# Redesigning a nanobody against a bacterial CENP-V/GFA domain-containing protein

Target sequence: MSESSIHGGCLCGAVTFEVEPPFKLMAHCHCSRCRKGTGTGHATNLAVDAGQLRWLSGEEAITRYELPTAKSFGKWFCSHCGCPVPRLRRGGKIMIVPAGSLDTAPPMSPTDHIFWGSRAPWGCASGGLPTHDEYPASW

Starting nanobody (the binder, numbered sequentially along its chain): QVQLQESGGGLVQAGGSLRLSCAVSGILVSKNPVYWYRQAPGKQRELVAIISDKGIPEYADSAKGRFTISRDNTKNTVYLQMDNLKPEDTAVYYCNASTLTEGYWGQGTQVTVSS

All structures and all rises or falls in binding described here are computer predictions, unconfirmed by experiment.

## 1. N32Y/D53L

With N32Y/D53L, computed binding goes down sharply from the starting design. Binder N32 in CDR1 hydrogen-bonds to target R64, and D53 in CDR2 lies at the edge of the same arginine. The variant cannot be placed reliably on the target, so its contacts are unknown. Bulkier, less polar side chains may suit this charged neighbour poorly. Neither swap is kept.

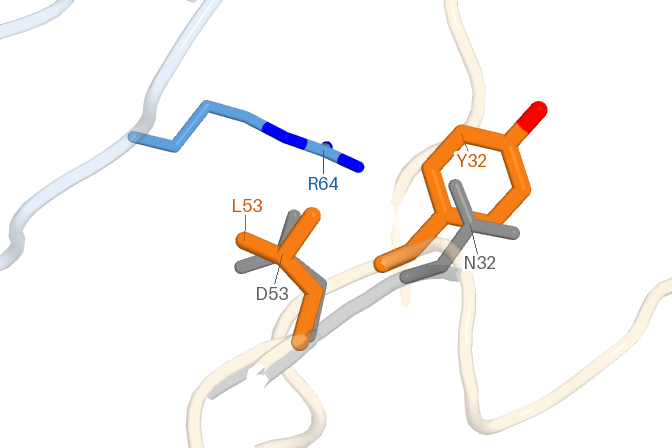
N32Y/D53L is laid onto the earlier pose near target R64, with old side chains gray, new ones orange and target residues blue. Throughout, dashed lines are the polar contacts of just the one model drawn; some don't hold up in repeat predictions, and the text doesn't count them.

## 2. P33F/G103S

P33F/G103S makes the modelled interaction much stronger. In CDR1, proline touches only target R64, whereas phenylalanine reaches E66 as well. An aromatic ring can lie along the hydrocarbon stems of these charged strand residues, which may explain part of the gain.

In CDR3, glycine only skims target L88 and G92, while serine settles against loop residue G91. Binder Y35 also picks up target R90. The credit cannot be divided, and both swaps enter the best design so far.

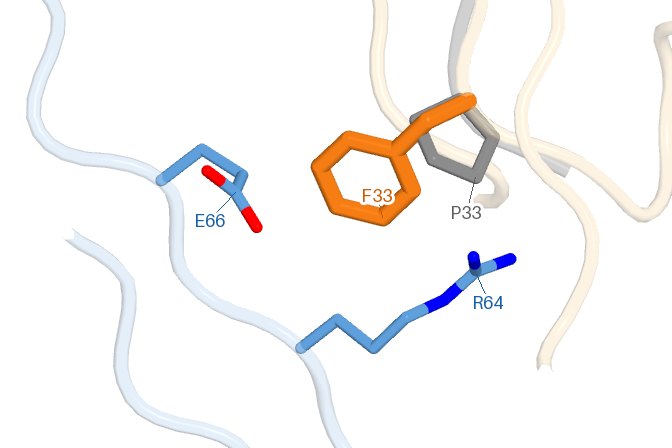
P33F is shown with target R64 and E66.

## 3. Y59N/S103P

Computed binding goes down with Y59N/S103P. Binder position 59 in CDR2 only brushes target P68, whether it holds tyrosine or asparagine. Proline at 103 touches both target G91 and G92, but binder W105 loses its hydrogen bond to the G91 backbone. The rigid proline may shift the end of CDR3 enough to spoil that bond. The variant is set aside.

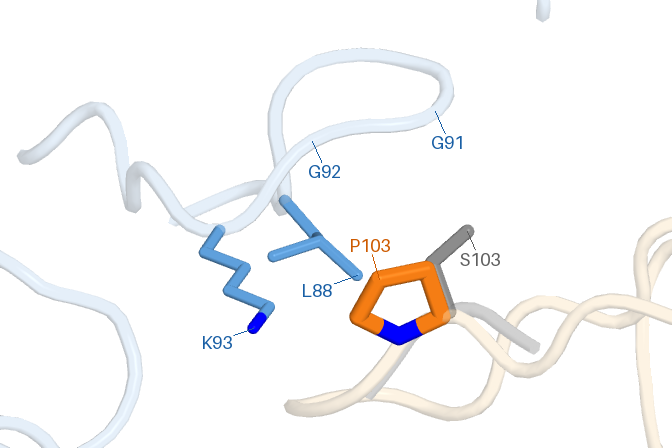
S103P is shown with target L88, G91, G92 and K93.

## 4. D53L/Y59F

The modelled interaction gets far weaker with D53L/Y59F, and the pair is dropped. Before these CDR2 swaps, binder D53 and Y59 have only marginal contact with target R64 and P68, respectively. Afterwards, no dependable binding position emerges. D53L also appears in variant 1, casting suspicion on replacing an acid with a hydrophobic residue near the target's arginine, though both variants carry a second swap.

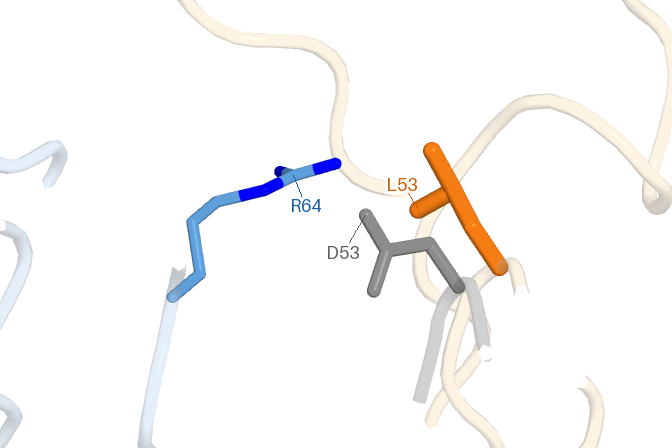
D53L is shown with target R64.

## 5. F33L/Y35S

F33L/Y35S brings computed binding down. In CDR1, leucine still reaches target R64 and E66, but serine is too short to maintain the tyrosine's contact with R90. Binder I50 also leaves target P68, and W105 loses both its contact and its hydrogen bond with G91. A new contact between binder E58 and target Y65 evidently does not compensate. Removing two rings may loosen the whole face, and the best design so far retains both.

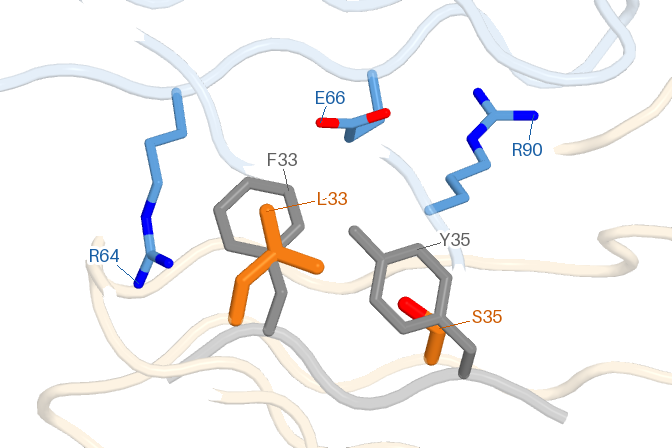
F33L/Y35S is shown with target R64, E66 and R90.

## 6. Y35F/E58D

With Y35F/E58D, the modelled interaction gets stronger. Binder position 35 loses its hydroxyl but keeps its ring, which now lies against target E66 as well as R90. In CDR2, the shorter aspartate preserves the negative charge and the contact with target P68. A snugger fit of the ring is a possible explanation, although neither swap is tested alone. Both are carried forward.

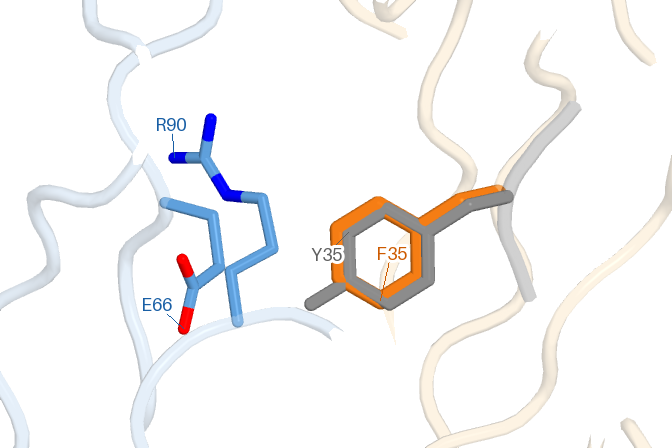
Y35F is shown with target E66 and R90.

## 7. I50V/D53S

Computed binding goes down steeply with I50V/D53S. Binder I50 in CDR2 rests against target E66 and P68, while valine, one carbon smaller, holds neither steadily. Serine at 53 gives up the acid and its faint contact with target R64.

CDR3 shifts too: binder S98 gains a hydrogen bond to R64, but T99 loses its backbone bond to that arginine and L100 slips off it. CDR2 seems to need enough bulk to seat the binder. The swaps are discarded.

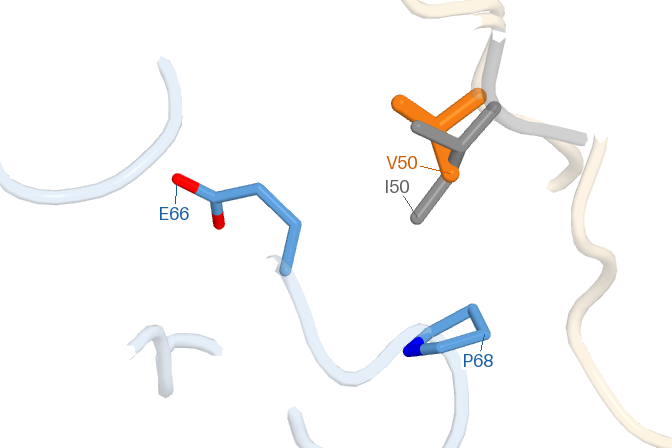
I50V is shown with target E66 and P68.

## 8. F35Y/L100F

F35Y/L100F makes the modelled interaction weaker and is not adopted. Tyrosine at binder position 35 touches target E66 and R90, just as phenylalanine does. In CDR3, L100 nestles among target W55, E59, I62, R64 and W76, with a backbone hydrogen bond to W55, and F100 preserves all of this.

Target R64 even gains a backbone hydrogen bond from binder K31 and a salt bridge with D53. The contacts therefore do not explain the decline, though the pocket may fit leucine better than a rigid ring.

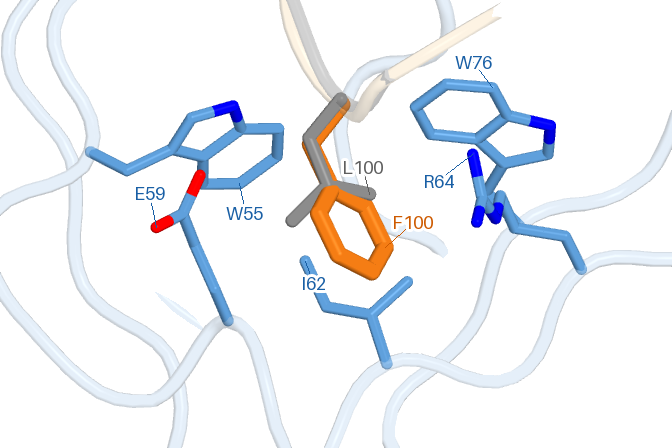
L100F is shown with target W55, E59, I62, R64 and W76.

## 9. D58G/S98P

With D58G/S98P, computed binding goes down a long way. Glycine at binder position 58 leaves only a trace of the contact with target P68. Proline at 98 keeps the backbone hydrogen bond to target R64, but neighbouring T99 loses its own. Binder Y37 also parts from target R90, and S103 from G91. Proline restricts backbone angles and may pull CDR3 out of shape. The best design so far stands.

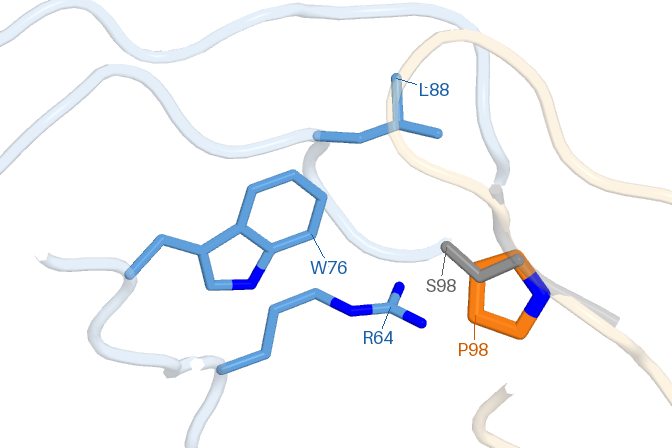
S98P is shown with target R64, W76 and L88.

## 10. L100Y/T101D

The modelled interaction becomes much weaker with L100Y/T101D. Binder L100 occupies the pocket by target W55 and W76, and T101 grazes target A50, W55, L88 and M95. The variant has no trustworthy placement to inspect. A larger, hydroxyl-bearing ring and a negative charge could both be costly in these mostly nonpolar surroundings. Neither is retained.

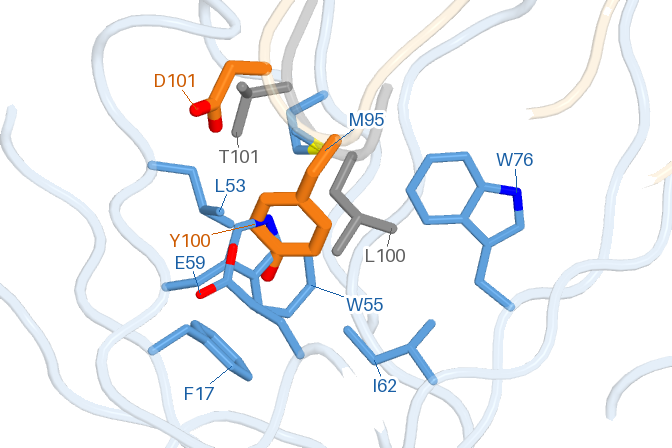
L100Y/T101D is laid onto the earlier pose with target F17, L53, W55, E59, I62, W76 and M95.

## 11. F33L/D53G

Computed binding goes down with F33L/D53G, so the design is left as it was. Leucine at binder position 33 again meets target R64 and E66, but offers no flat aromatic face. Glycine at 53 loses the aspartate's light contact with R64. The decline could reflect poorer coverage of the strand, the loss of a nearby negative charge, or both.

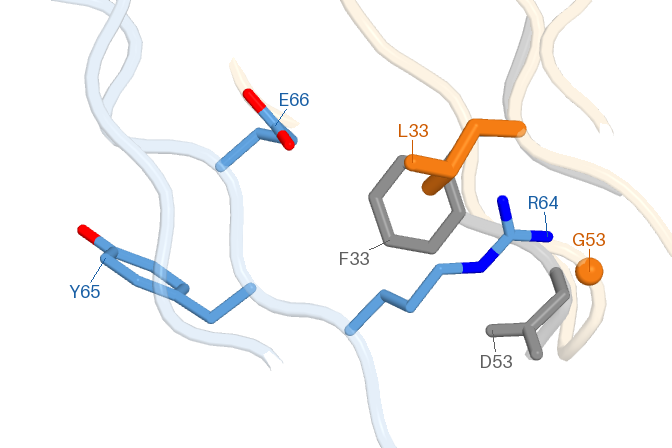
F33L/D53G is shown with target R64, Y65 and E66.

## 12. T99M/E102L

T99M/E102L sends computed binding far down. The swapped CDR3 positions keep their contacts: 99 still hydrogen-bonds through its backbone to target R64, and 102 still skirts L88. Their neighbours change instead. Binder T101 moves against target W55, L100 loses its backbone bond to W55, and S103 leaves target G91. The new hydrophobic side chains seem to disturb the loop without finding partners of their own, and both are left behind.

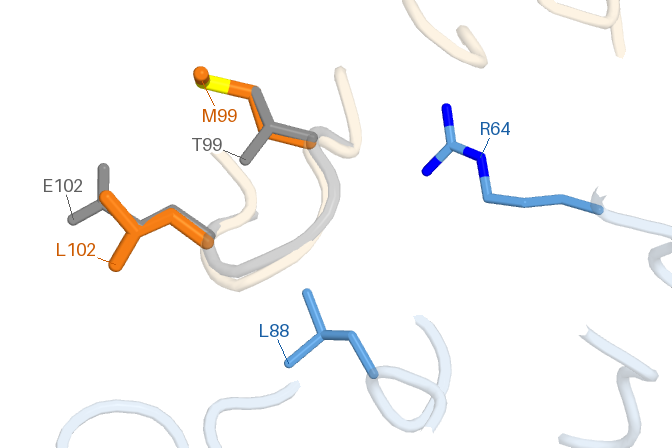
T99M/E102L is shown with target R64 and L88.

## 13. I50F/L100R

With I50F/L100R, the modelled interaction gets far weaker, and the variant is set aside. Binder I50 had covered target E66 and P68, and L100 had filled the tryptophan-lined pocket. The new complex is too uncertain to read contacts from. Chemistry points toward L100R, which would put a positive charge into a largely hydrophobic site beside target R64, but this variant cannot separate the swaps.

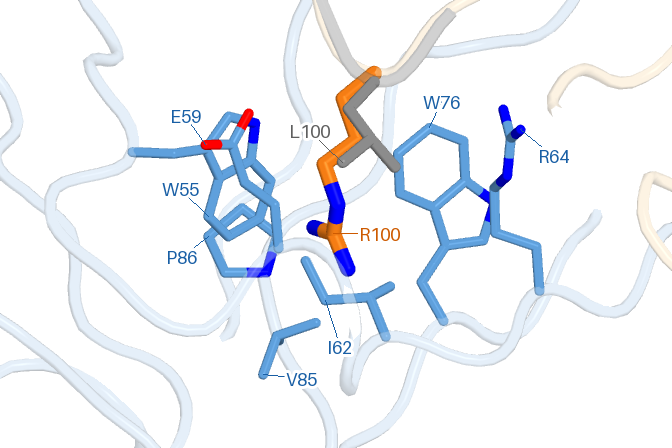
L100R is laid onto the earlier pose with target W55, E59, I62, R64, W76, V85 and P86.

## 14. I50F/T101S

Computed binding goes up with I50F/T101S. Phenylalanine at binder position 50 keeps the contacts with target E66 and P68, offering a broader surface of the kind that often stacks well on proline. At 101, serine forms a hydrogen bond to target W55, which threonine only grazed. Losing the methyl group may let the residue approach more closely.

Either swap could drive the gain, and both join the best design so far. Since F50 is tolerated here, L100R is the likelier cause of the drop in variant 13.

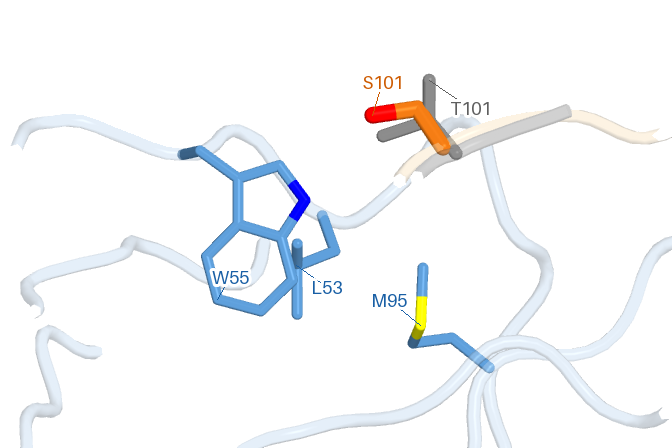
T101S is shown with target L53, W55 and M95.

## 15. S98E/L100P

The modelled interaction gets much weaker with S98E/L100P. Glutamate at binder position 98 loses the backbone hydrogen bond to target R64 and only flanks R64, L88 and R89, so nearby opposite charges are evidently not enough. Proline at 100 retains target W55 and E59 but falls short of I62, R64 and W76.

Binder T99 also loses its bond to R64, and F35 and Y37 come away from target R90. A half-filled pocket and a displaced CDR3 probably account for the loss. Neither swap is carried forward.

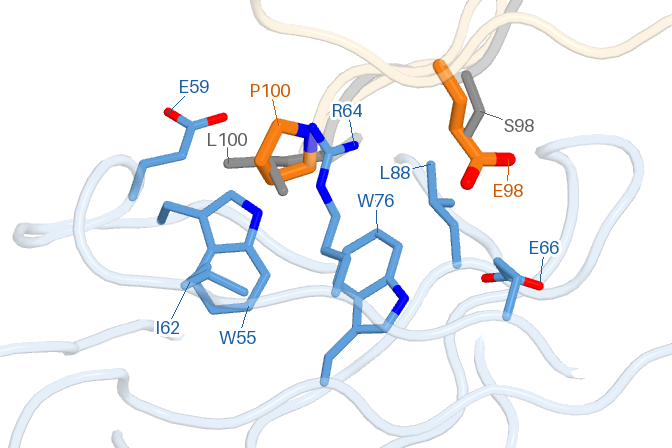
S98E/L100P is shown with target W55, E59, I62, R64, E66, W76 and L88.

## 16. F33M/D58H

With F33M/D58H, computed binding goes down heavily. Methionine at binder position 33 still touches target R64 and E66, and histidine at 58 still touches P68. However, binder F35 loses target E66, and framework L47 loses P68. A flexible chain in place of a ring, or extra bulk at 58, may unsettle these neighbours. The design keeps F33 and D58.

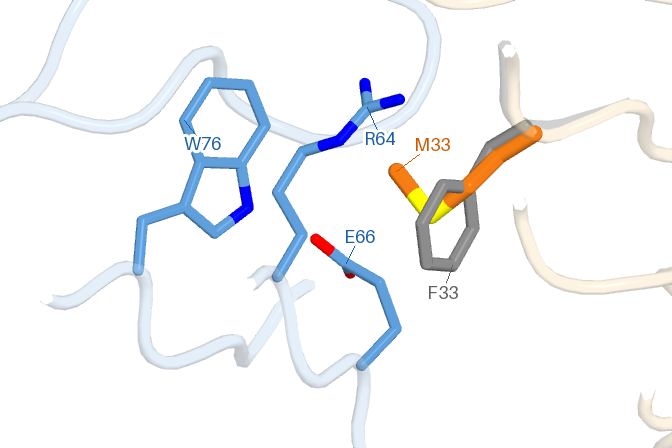
F33M is shown with target R64, E66 and W76.

## 17. F33P/F50I

F33P/F50I, which restores two starting residues, makes the modelled interaction far weaker. Proline at binder position 33 keeps target R64 but loses E66, while isoleucine at 50 still meets E66 and P68. Binder F35 loses target R90. Hydrogen bonds from binder K31 and N32 to R64 return, yet apparently cannot replace the aromatic surface. The result supports the two phenylalanines as a pair, and both stay.

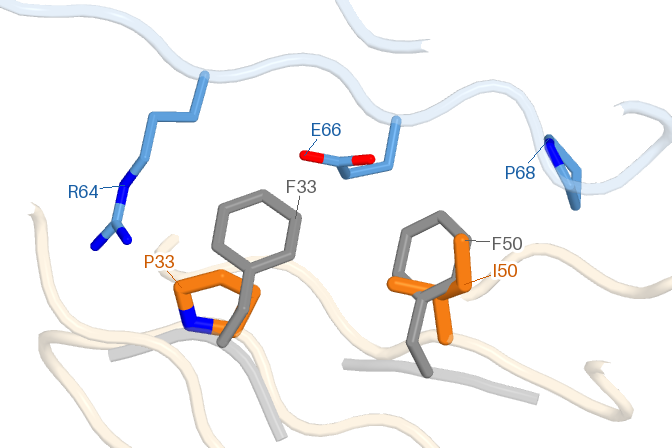
F33P/F50I is shown with target R64, E66 and P68.

## What this target wants from a binder

The best design overall is variant 14, which carries P33F/Y35F/I50F/E58D/T101S/G103S. Its computed binding is far above that of the start, and its interface is predicted with confidence.

Final sequence: QVQLQESGGGLVQAGGSLRLSCAVSGILVSKNFVFWYRQAPGKQRELVAFISDKGIPDYADSAKGRFTISRDNTKNTVYLQMDNLKPEDTAVYYCNASTLSESYWGQGTQVTVSS

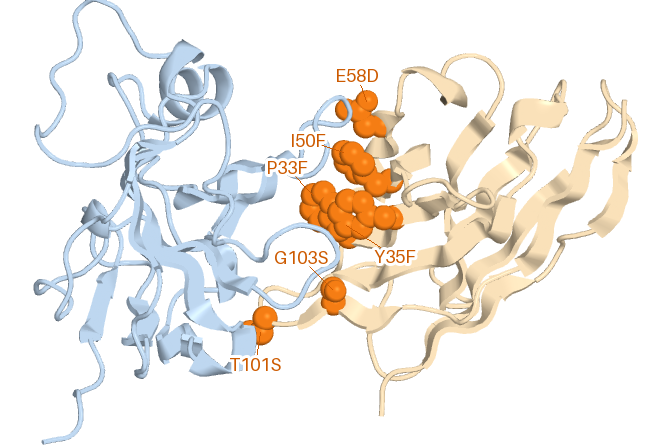
The whole final complex shows the target in pale blue, the binder in pale orange and the side chains that differ from the start as orange spheres.

The predictions favor an aromatic face, with binder F33, F35 and F50 covering target R64, E66, P68 and R90. Binder L47 and a short acidic D58 also meet P68. In the framework, Y37 rests against target R90 and Q44 hydrogen-bonds to K71.

In CDR3, they favor leucine at 100 for the pocket formed by target W55, E59, I62, R64 and W76. The loop is held by backbone hydrogen bonds from binder S98 and T99 to R64, and from L100 to W55. Small polar side chains suit the positions that follow: S101 bonds to target W55 and S103 to the G92 backbone, while binder W105 bonds to the G91 backbone.

The predictions disfavor prolines at binder positions 98, 100 and 103, aromatic or charged replacements for L100, extra hydrophobic bulk at 99 and 102, shrinking 35 or 50, losing the ring at 33, and replacing D53. Because every swap comes in a pair, these preferences are inferred from patterns across variants, and they are firmest where the same result recurs.